Side-chain swaps in a minibinder against a UDP N-acetylglucosamine O-acyltransferase domain

The target was a UDP N-acetylglucosamine O-acyltransferase C-terminal domain-containing protein from the FCB group.

Target sequence: MACVHVAHDCFVGNNTNMANVATLGGHVELGEWVNLGGGVMVHQFGKIGSHAFVGGGYRAVQDVPPFIIAAGEPLRFGGINKIGLQRRGFSDEKQLLIKKAYRTYFVSKINRTDALNKIKSELPATDEIKEIVQFIENSERGII

Starting minibinder: MLRRYRVISVEGVANPEAEKMLGKIVIIDGDIEPYGLVVVILEDEEDSDLVGFEPSQLELVSN

In silico complex, binder last:
């Protein structure tokens, strides 16, 4: 008996799962293979990237980029969604590049503009790296 | 400045890689904020997983 609420004008990607009582505001965009834990609330105009996992009971006010685990209050980066990526057949090399990108973006002490430029200049432009960069560049609500 | 902490709890951590860090020494650059997840790495692993913990799950060891 999952009471899931999706407001008008939302996009929900293929194979995305929303657990009990998860709620989307209007104009929300969820990528593919997203997992929203129970009771997650996504603020209107929010974006959740493909292969993201949002822990139960948390509120996404800012955008959650692809391939990560997000948790906490306020919602923050909690690591790479390693299990989800492995289940979808992502190679160890792809997972390592994703980890390098997000170590630069979330863990290093450089500002986010410089971090994004470093990712673009230093990491190979694989599909995953391009997806990360494009998601961050197109974010209007900001990244968690 | 890198600071060393022991992971003293993994209860309720959303990232399943957290279980592997219980009792181990992790490093953080700078001071921990009093709220919100803090992302740590293992001090002795080049390719450590990135795992977020609550500040209460980390205990300062030494500088």
């Amino acid at each position: 008996m999952a009471c899931v609420h999706v407001a008008h004008d939302c996009f929900v990607g293929n194979n995305t799962n929303m657990a009990n009582v998860a709620t989307l505001g209007g104009h929300v965009e969820l990528g593919e293979w997203v997992n929203l834990g129970g009771g997650v609330m996504v603020h209107q105009f929010g974006k959740i990237g493909s292969h993201a996992f949002v822990g139960g009971g948390y509120r996404a006010v800012q955008d959650v980029p692809p391939f990560i685990i997000a948790a906490g209050e306020p919602l923050r980066f909690g690591g790479i969604n390693k299990i989800g990526l492995q289940r979808r057949g992502f190679s160890d090399e792809k997972q390592l590049l994703i980890k390098k990108a997000y170590r630069t973006y979330f863990v290093s002490k450089i500002n986010r503009t410089d971090a994004l430029n470093k990712i673009k200049s230093e990491l190979p432009a694989t599909d995953e790296i391009k997806e990360i960069v494009q998601f961050i560049e197109n974010s209007e609500r900001g990244i968690i | 400045m890198l600071r060393r902490y022991r992971v003293i709890s993994v209860e309720g951590v959303a990232n399943p890689e957290a279980e592997k860090m219980l009792g181990k020494i992790v490093i953080i650059d700078g001071d921990i904020e009093p709220y919100g997840l803090v992302v740590v790495i293992l001090e002795d692993e080049e390719d450590s997983d990135l795992v977020g913990f609550e500040p209460s799950q980390l205990e300062l060891v030494s500088n």

All structures and binding effects here were computed, and none has been tested by experiment.

The first step combined p.Val39Tyr, p.Asp47Gln and p.Leu50Ala. Binder Val39 had rested on target Phe77 and Val107, and Leu50 on target Phe77, Lys99 and Arg103, while Asp47's backbone hydrogen-bonded to target Lys99. Against the starting design, the initial reference, predicted binding was far weaker. No reliable pose emerged. Tyrosine may have crowded the surface around target Phe77 while alanine left it underfilled.

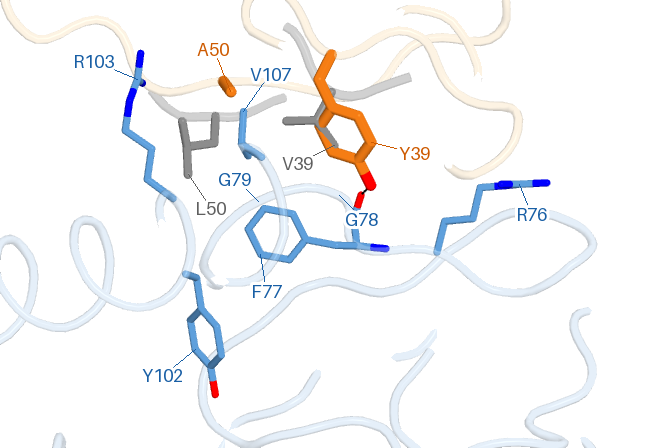
Swaps p.Leu50Ala and p.Val39Tyr near target Phe77, Arg103 and Val107, with old side chains gray, new ones orange and target residues blue. Throughout, dashed lines are the polar contacts of just the one model drawn; some don't hold up in repeat predictions, and the text doesn't count them.

Next came p.Ala14Val, p.Tyr35Leu and p.Gly36His, all in loops. Binder Ala14 had grazed target Ile69 and Ala71, Tyr35 had brushed target Arg76, and Gly36 had no steady partner. The prediction was improved binding, and this became the reference. Val14 packed against target Phe53, Gly55, Ile69 and Ala71, plausibly filling a hydrophobic patch that alanine barely reached. His36 met target Pro74 and hydrogen-bonded to Arg76, while Leu35 only skimmed target Glu73. Credit could not be divided among the three.

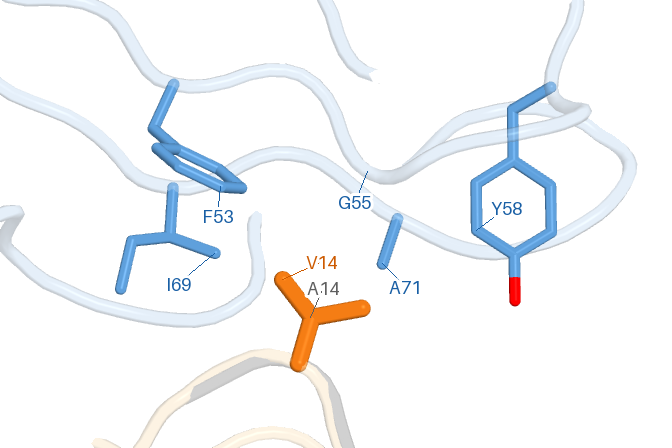
Swap p.Ala14Val beside target Phe53, Gly55, Ile69 and Ala71.

The third step made p.Asp29Glu, p.Ser48Asp and p.Glu54Gln. Binder Asp29 had lain against target Lys109 and bonded to it through the backbone, Ser48 had a backbone hydrogen bond to target Lys99, and Glu54 grazed target Gly72. Modeled binding deteriorated sharply versus the reference. Glu29 still touched the lysine but lost the hydrogen bond, and the other two contacts persisted. The longer side chain may have displaced the backbone, though so small a change hardly explained the drop.

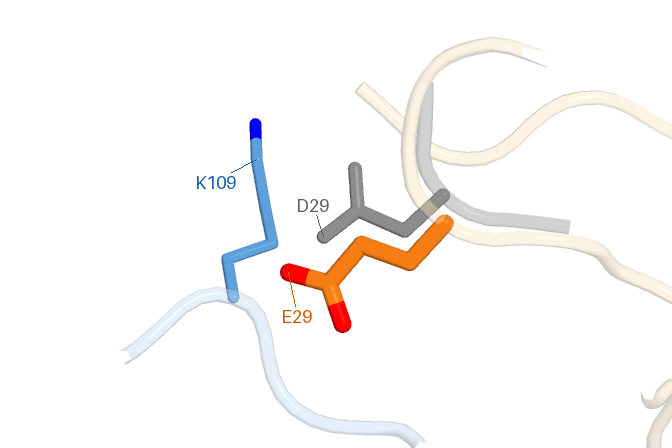
Swap p.Asp29Glu next to target Lys109.

In p.Leu35Phe, p.Glu46Lys and p.Ser48Glu, binder Leu35 and Glu46 had only light contact with target Glu73 and Arg103, respectively, and Ser48 had its bond to target Lys99. Compared with the reference, predicted binding was weaker. Phe35 added nothing, Glu48 lost the hydrogen bond, and Lys46 found no lasting partner. A positive charge near the target's arginine was probably unhelpful.

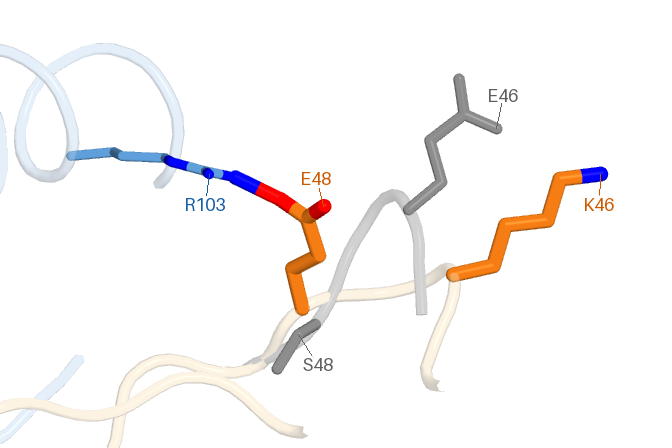
Swaps p.Ser48Glu and p.Glu46Lys, with target Arg103.

Step five tried p.Leu37Pro, p.Asp47Ser and p.Leu50Lys. Binder Leu37 had sat on target Ala71 and Arg76, Asp47 had bonded to target Lys99, and Leu50 had covered target Phe77, Lys99 and Arg103. The computed verdict was greatly weakened binding relative to the reference. The complex could not be placed with confidence. Lysine at 50 would bring positive charge to an already basic helix, and proline may have distorted the binder's loop.

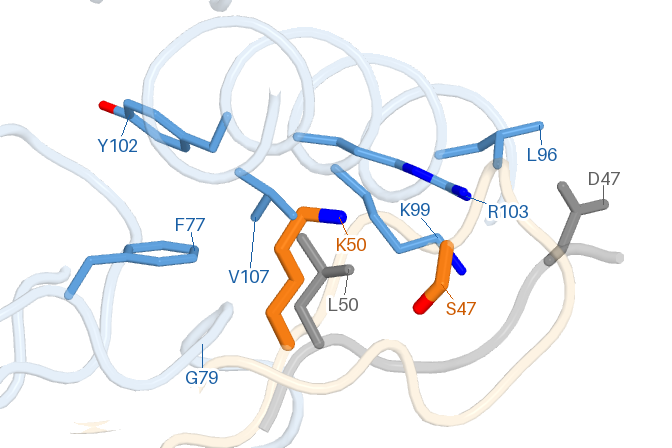
Swaps p.Leu50Lys and p.Asp47Ser, overlaid on the earlier pose near target Phe77, Lys99 and Arg103.

The pair p.Val14Ala and p.Glu46Leu followed. Binder Val14 had occupied the patch around target Phe53 and Ile69, and Glu46 had grazed target Arg103. Expected binding fell far below the reference, with no dependable pose. This fitted a useful role for valine, but the starting design had docked with alanine there, so losing the acid at 46 may also have mattered.

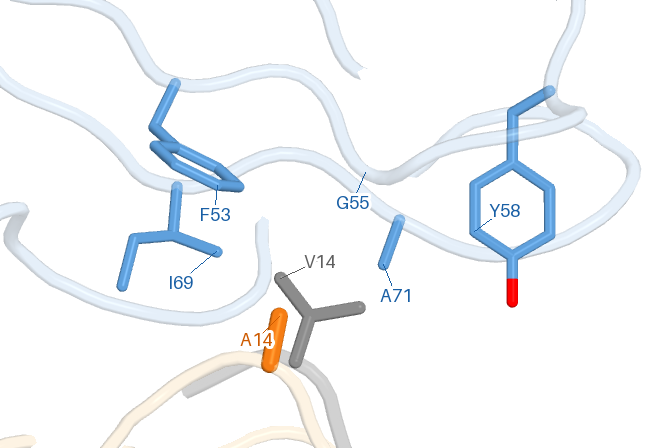
Swap p.Val14Ala, overlaid on the earlier pose by target Phe53, Ile69 and Ala71.

Step seven paired p.Val39Pro with p.Asp47Asn. Binder Val39, in a strand, had contacted target Phe77 and Val107, and Asp47's backbone had held target Lys99. Against the reference, predicted binding was stronger, so both swaps were carried into a new reference. Pro39 kept valine's partners, and Asn47 kept the bond while adding contact with target Leu96. Binder Glu46 gained a backbone hydrogen bond to target Arg103 and binder Leu50 reached target Val107, although binder Asp29 and Ser48 lost their backbone bonds. Together, the swaps seemed to seat the loop more snugly against the target helix.

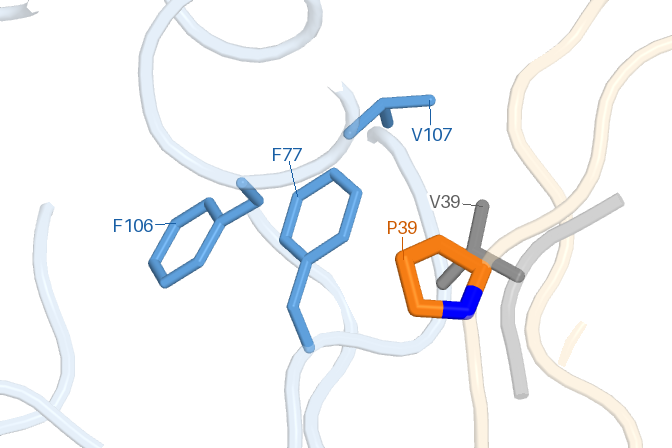
Swap p.Val39Pro by target Phe77, Phe106 and Val107.

Then came p.Glu17Leu, p.Leu37Phe and p.Asn47Lys. Binder Glu17, in a helix, had formed a salt bridge with target Lys82. Leu37 had lain on target Ala71 and Arg76, and Asn47 on target Leu96 and Lys99. The prediction was much weakened binding relative to the reference, and docking became uncertain. Leucine could not form the salt bridge, phenylalanine may have been too bulky, and the new lysine risked repelling the target's.

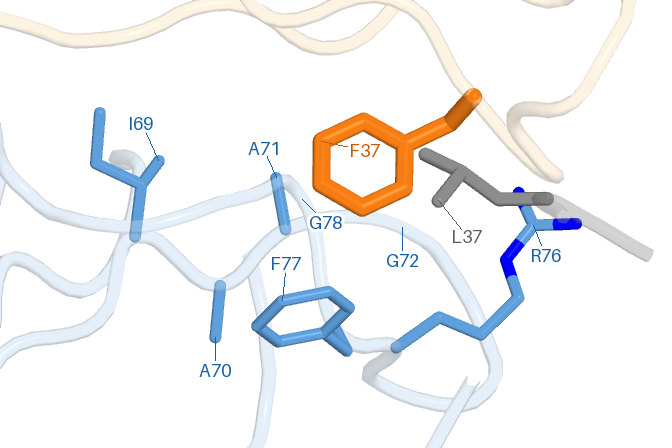
Swap p.Leu37Phe near target Ala71, Arg76 and Phe77.

Step nine introduced p.His36Tyr and p.Leu50Phe. Binder His36 had leaned on target Pro74, and Leu50 on target Phe77, Lys99, Arg103 and Val107. Modeled binding deteriorated greatly versus the reference. Both new rings kept those partners, and binder Asp49 gained a salt bridge to target Lys99, but binder Glu46 lost its bond to target Arg103. The larger ring at 50 may have nudged the loop, though the contacts explained little.

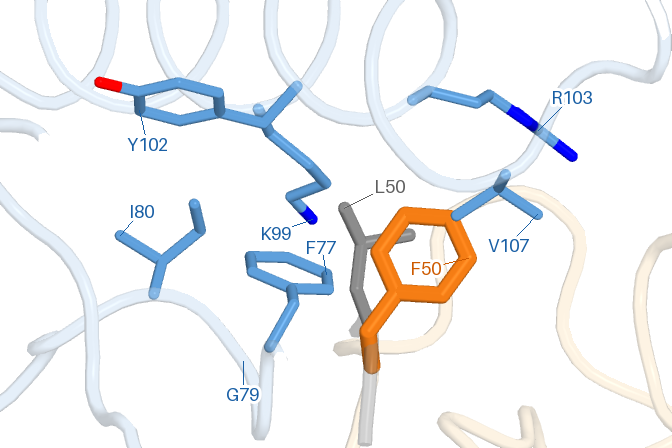
Swap p.Leu50Phe among target Phe77, Lys99, Arg103 and Val107.

The swaps p.Leu37Trp and p.Asn47Glu replaced the binder leucine on target Ala71 and Arg76 and the asparagine on target Leu96 and Lys99. Next to the reference, predicted binding was far weaker, without a trustworthy pose. Tryptophan may have overfilled leucine's place. Glutamate offered a seemingly suitable charge, but the bond at 47 came from the backbone, so fit probably mattered more.

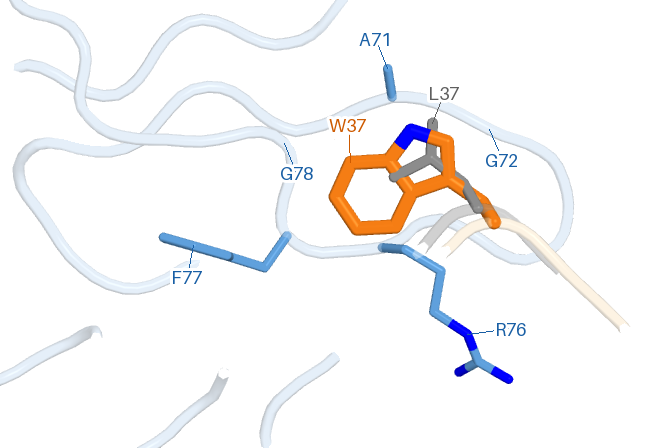
Swap p.Leu37Trp, overlaid on the earlier pose near target Ala71, Gly72 and Arg76.

Step eleven made p.Asp31Glu and p.Pro39Asn. Binder Asp31 had formed a salt bridge with target Lys109, and Pro39 had rested on target Phe77 and Val107. The computed result was weakened binding relative to the reference. Glu31 lost steady contact despite keeping its charge. Asn39 retained the packing and hydrogen-bonded to the backbone of target Phe77, and binder Asp49 paired with target Lys99. These gains apparently did not offset a lost bridge and a polar group on a greasy surface.

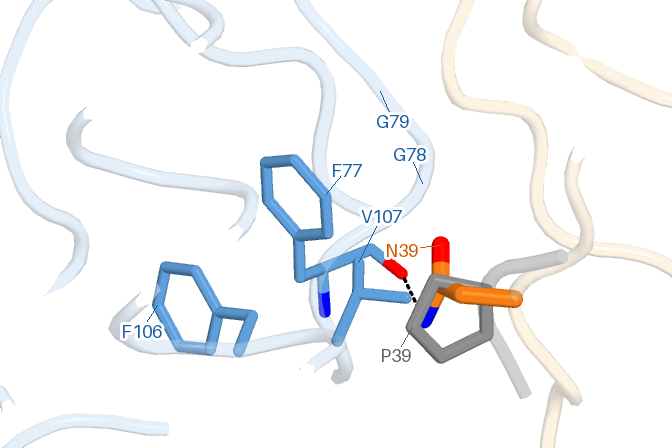
Swap p.Pro39Asn beside target Phe77 and Val107.

With p.Gly30Glu and p.His36Pro, the binder exchanged a glycine that skimmed target Lys109 and the histidine on target Pro74. Expected binding dropped steeply from the reference. Glu30 made no steady contact, Pro36 still met target Pro74, and binder Asp49 again bridged to target Lys99. Contacts did not account for the loss, but replacing glycine and adding proline could each have strained a loop.

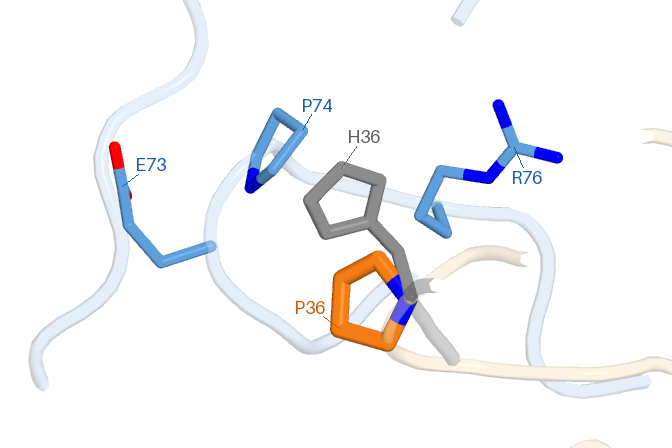
Swap p.His36Pro near target Glu73, Pro74 and Arg76.

Step thirteen combined p.Glu17Gln and p.Gly52Ala. Binder Glu17 had paired with target Lys82, and Gly52, in a strand, had a backbone-to-backbone hydrogen bond with target Gly78. Against the reference, predicted binding was much weaker. The binder shifted: Gln17 merely brushed target Asn20, Ala52 lay on target Tyr58, and Pro39 left target Phe77 and Val107. Losing the charge, or wedging a methyl group between closely paired backbones, could have dislodged it.

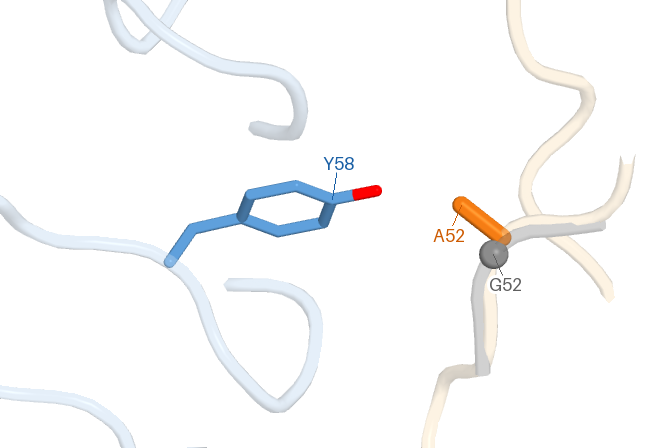
Swap p.Gly52Ala by target Tyr58, with the old binder overlaid on the new pose.

Next were p.His36Asp, p.Pro39Phe and p.Leu50His. Binder His36 had touched target Pro74, while Pro39 and Leu50 had shared target Phe77 and Val107. The prediction was severely weakened binding relative to the reference, and no pose was convincing. A large ring at 39 and a polar one at 50 probably fitted that shared hydrophobic surface poorly.

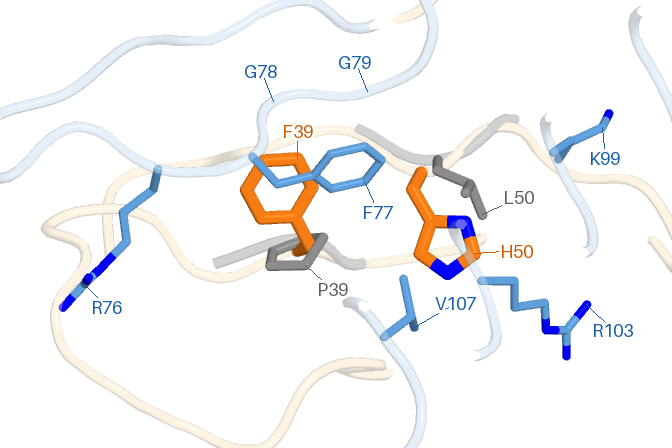
Swaps p.Leu50His and p.Pro39Phe, overlaid on the earlier pose around target Phe77, Arg103 and Val107.

Step fifteen brought p.Met1Phe, p.Asn15Tyr and p.Leu50Ile. Binder Met1 had grazed target Lys109, Asn15 had touched target Ile69 and hydrogen-bonded to the Gly78 backbone, and Leu50 had sat between target Phe77 and the helix. Modeled binding deteriorated heavily versus the reference. Phe1 had no steady partner and Ile50 kept leucine's contacts. Tyr15 lay on target Ile69 and Gly79 without the hydrogen bond, and binder Glu17 lost target Lys82. Those losses likely outweighed new links from binder Asp31 and Asp49 to target Lys109 and Lys99.

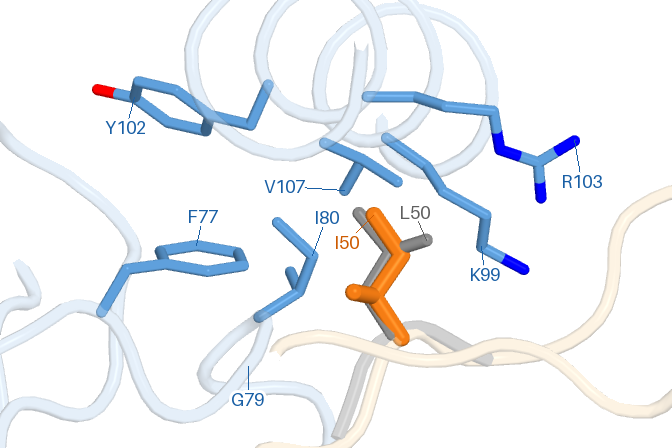
Swap p.Leu50Ile among target Phe77, Lys99, Arg103 and Val107.

The pair p.Glu17Gln and p.Asp29Gln neutralized two binder acids, which had contacted target Lys82 and Lys109, respectively. Compared with the reference, predicted binding was far weaker, and the pose was unresolved. Glutamine can hydrogen-bond but cannot form a salt bridge, so attraction to this basic face presumably fell.

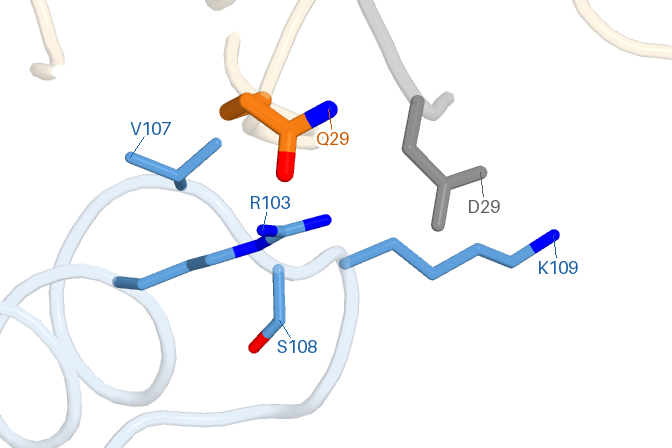
Swap p.Asp29Gln, overlaid on the earlier pose near target Val107 and Lys109.

Step seventeen tried p.Glu17Asn, p.Ser48Gly and p.Glu54Lys. Binder Glu17 had bridged to target Lys82, while Ser48 and Glu54 only brushed target Lys99 and Gly72. The computed outcome was greatly weakened binding relative to the reference, with no secure placement. Again the bridging acid was gone, and the charge reversal at 54 may have compounded the loss.

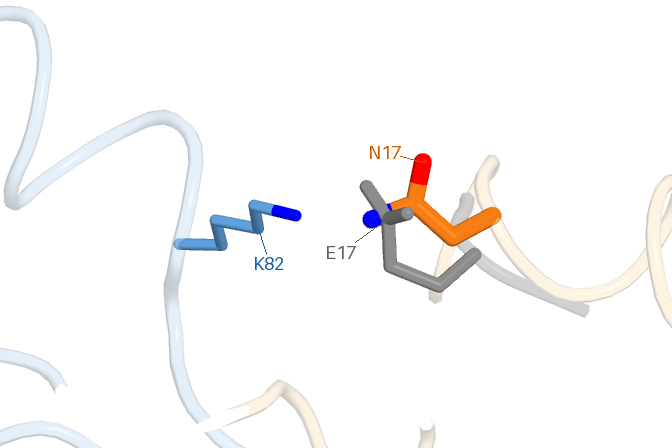
Swap p.Glu17Asn, overlaid on the earlier pose beside target Lys82.

Step eighteen made p.His36Ile, p.Pro39Tyr and p.Ser48Glu. Binder His36 had rested on target Pro74, Pro39 on target Phe77 and Val107, and Ser48 lightly on target Lys99. Expected binding deteriorated sharply versus the reference. As with every aromatic tried at 39, no reliable pose formed, suggesting limited room, though other swaps always came along.

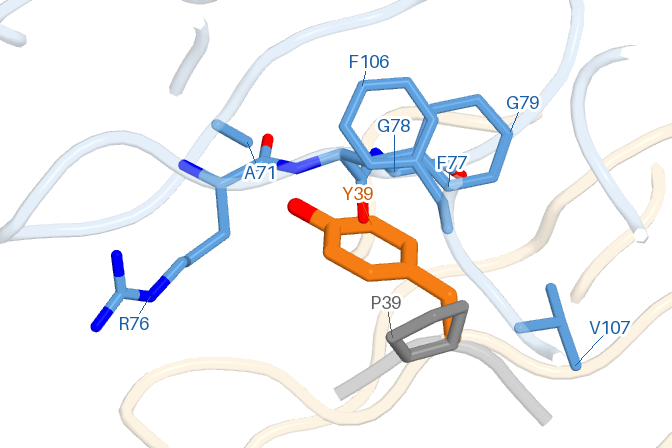
Swap p.Pro39Tyr, overlaid on the earlier pose near target Phe77, Phe106 and Val107.

The best design was the reference from step seven, carrying p.Ala14Val, p.Tyr35Leu, p.Gly36His, p.Val39Pro and p.Asp47Asn. It was predicted to bind better than the start, with a confidently modeled interface.

Final minibinder: MLRRYRVISVEGVVNPEAEKMLGKIVIIDGDIEPLHLVPVILEDEENSDLVGFEPSQLELVSN

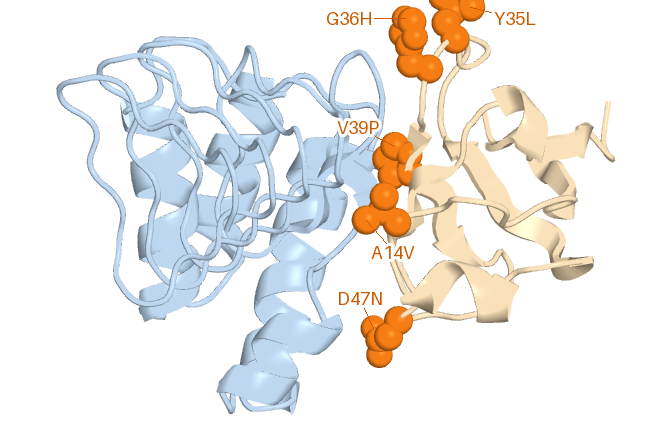
The final complex, with the target pale blue, the binder pale orange and side chains that differ from the start as orange spheres.

For this target, the predictions favored compact nonpolar side chains at the center: binder Val14 on the patch around target Phe53 and Ile69, Leu37 on target Ala71 and Arg76, and Pro39 and Leu50 on target Phe77 and Val107. They favored binder Asn15 and Gly52 for hydrogen bonds to the backbone of target Gly78, His36 on target Pro74, and Glu46 and Asn47 for backbone bonds to target Arg103 and Lys99. At the edges they favored acids, with binder Glu17 and Asp49 facing target Lys82, and Asp29 and Asp31 facing target Lys109.

The predictions argued against aromatics at binder positions 37 and 39, replacing Leu50 or Gly52, neutralizing Glu17, lengthening the aspartates at 29 and 31, and adding lysines near the target's basic helix. Because swaps always came in groups, each of these preferences remained an inference.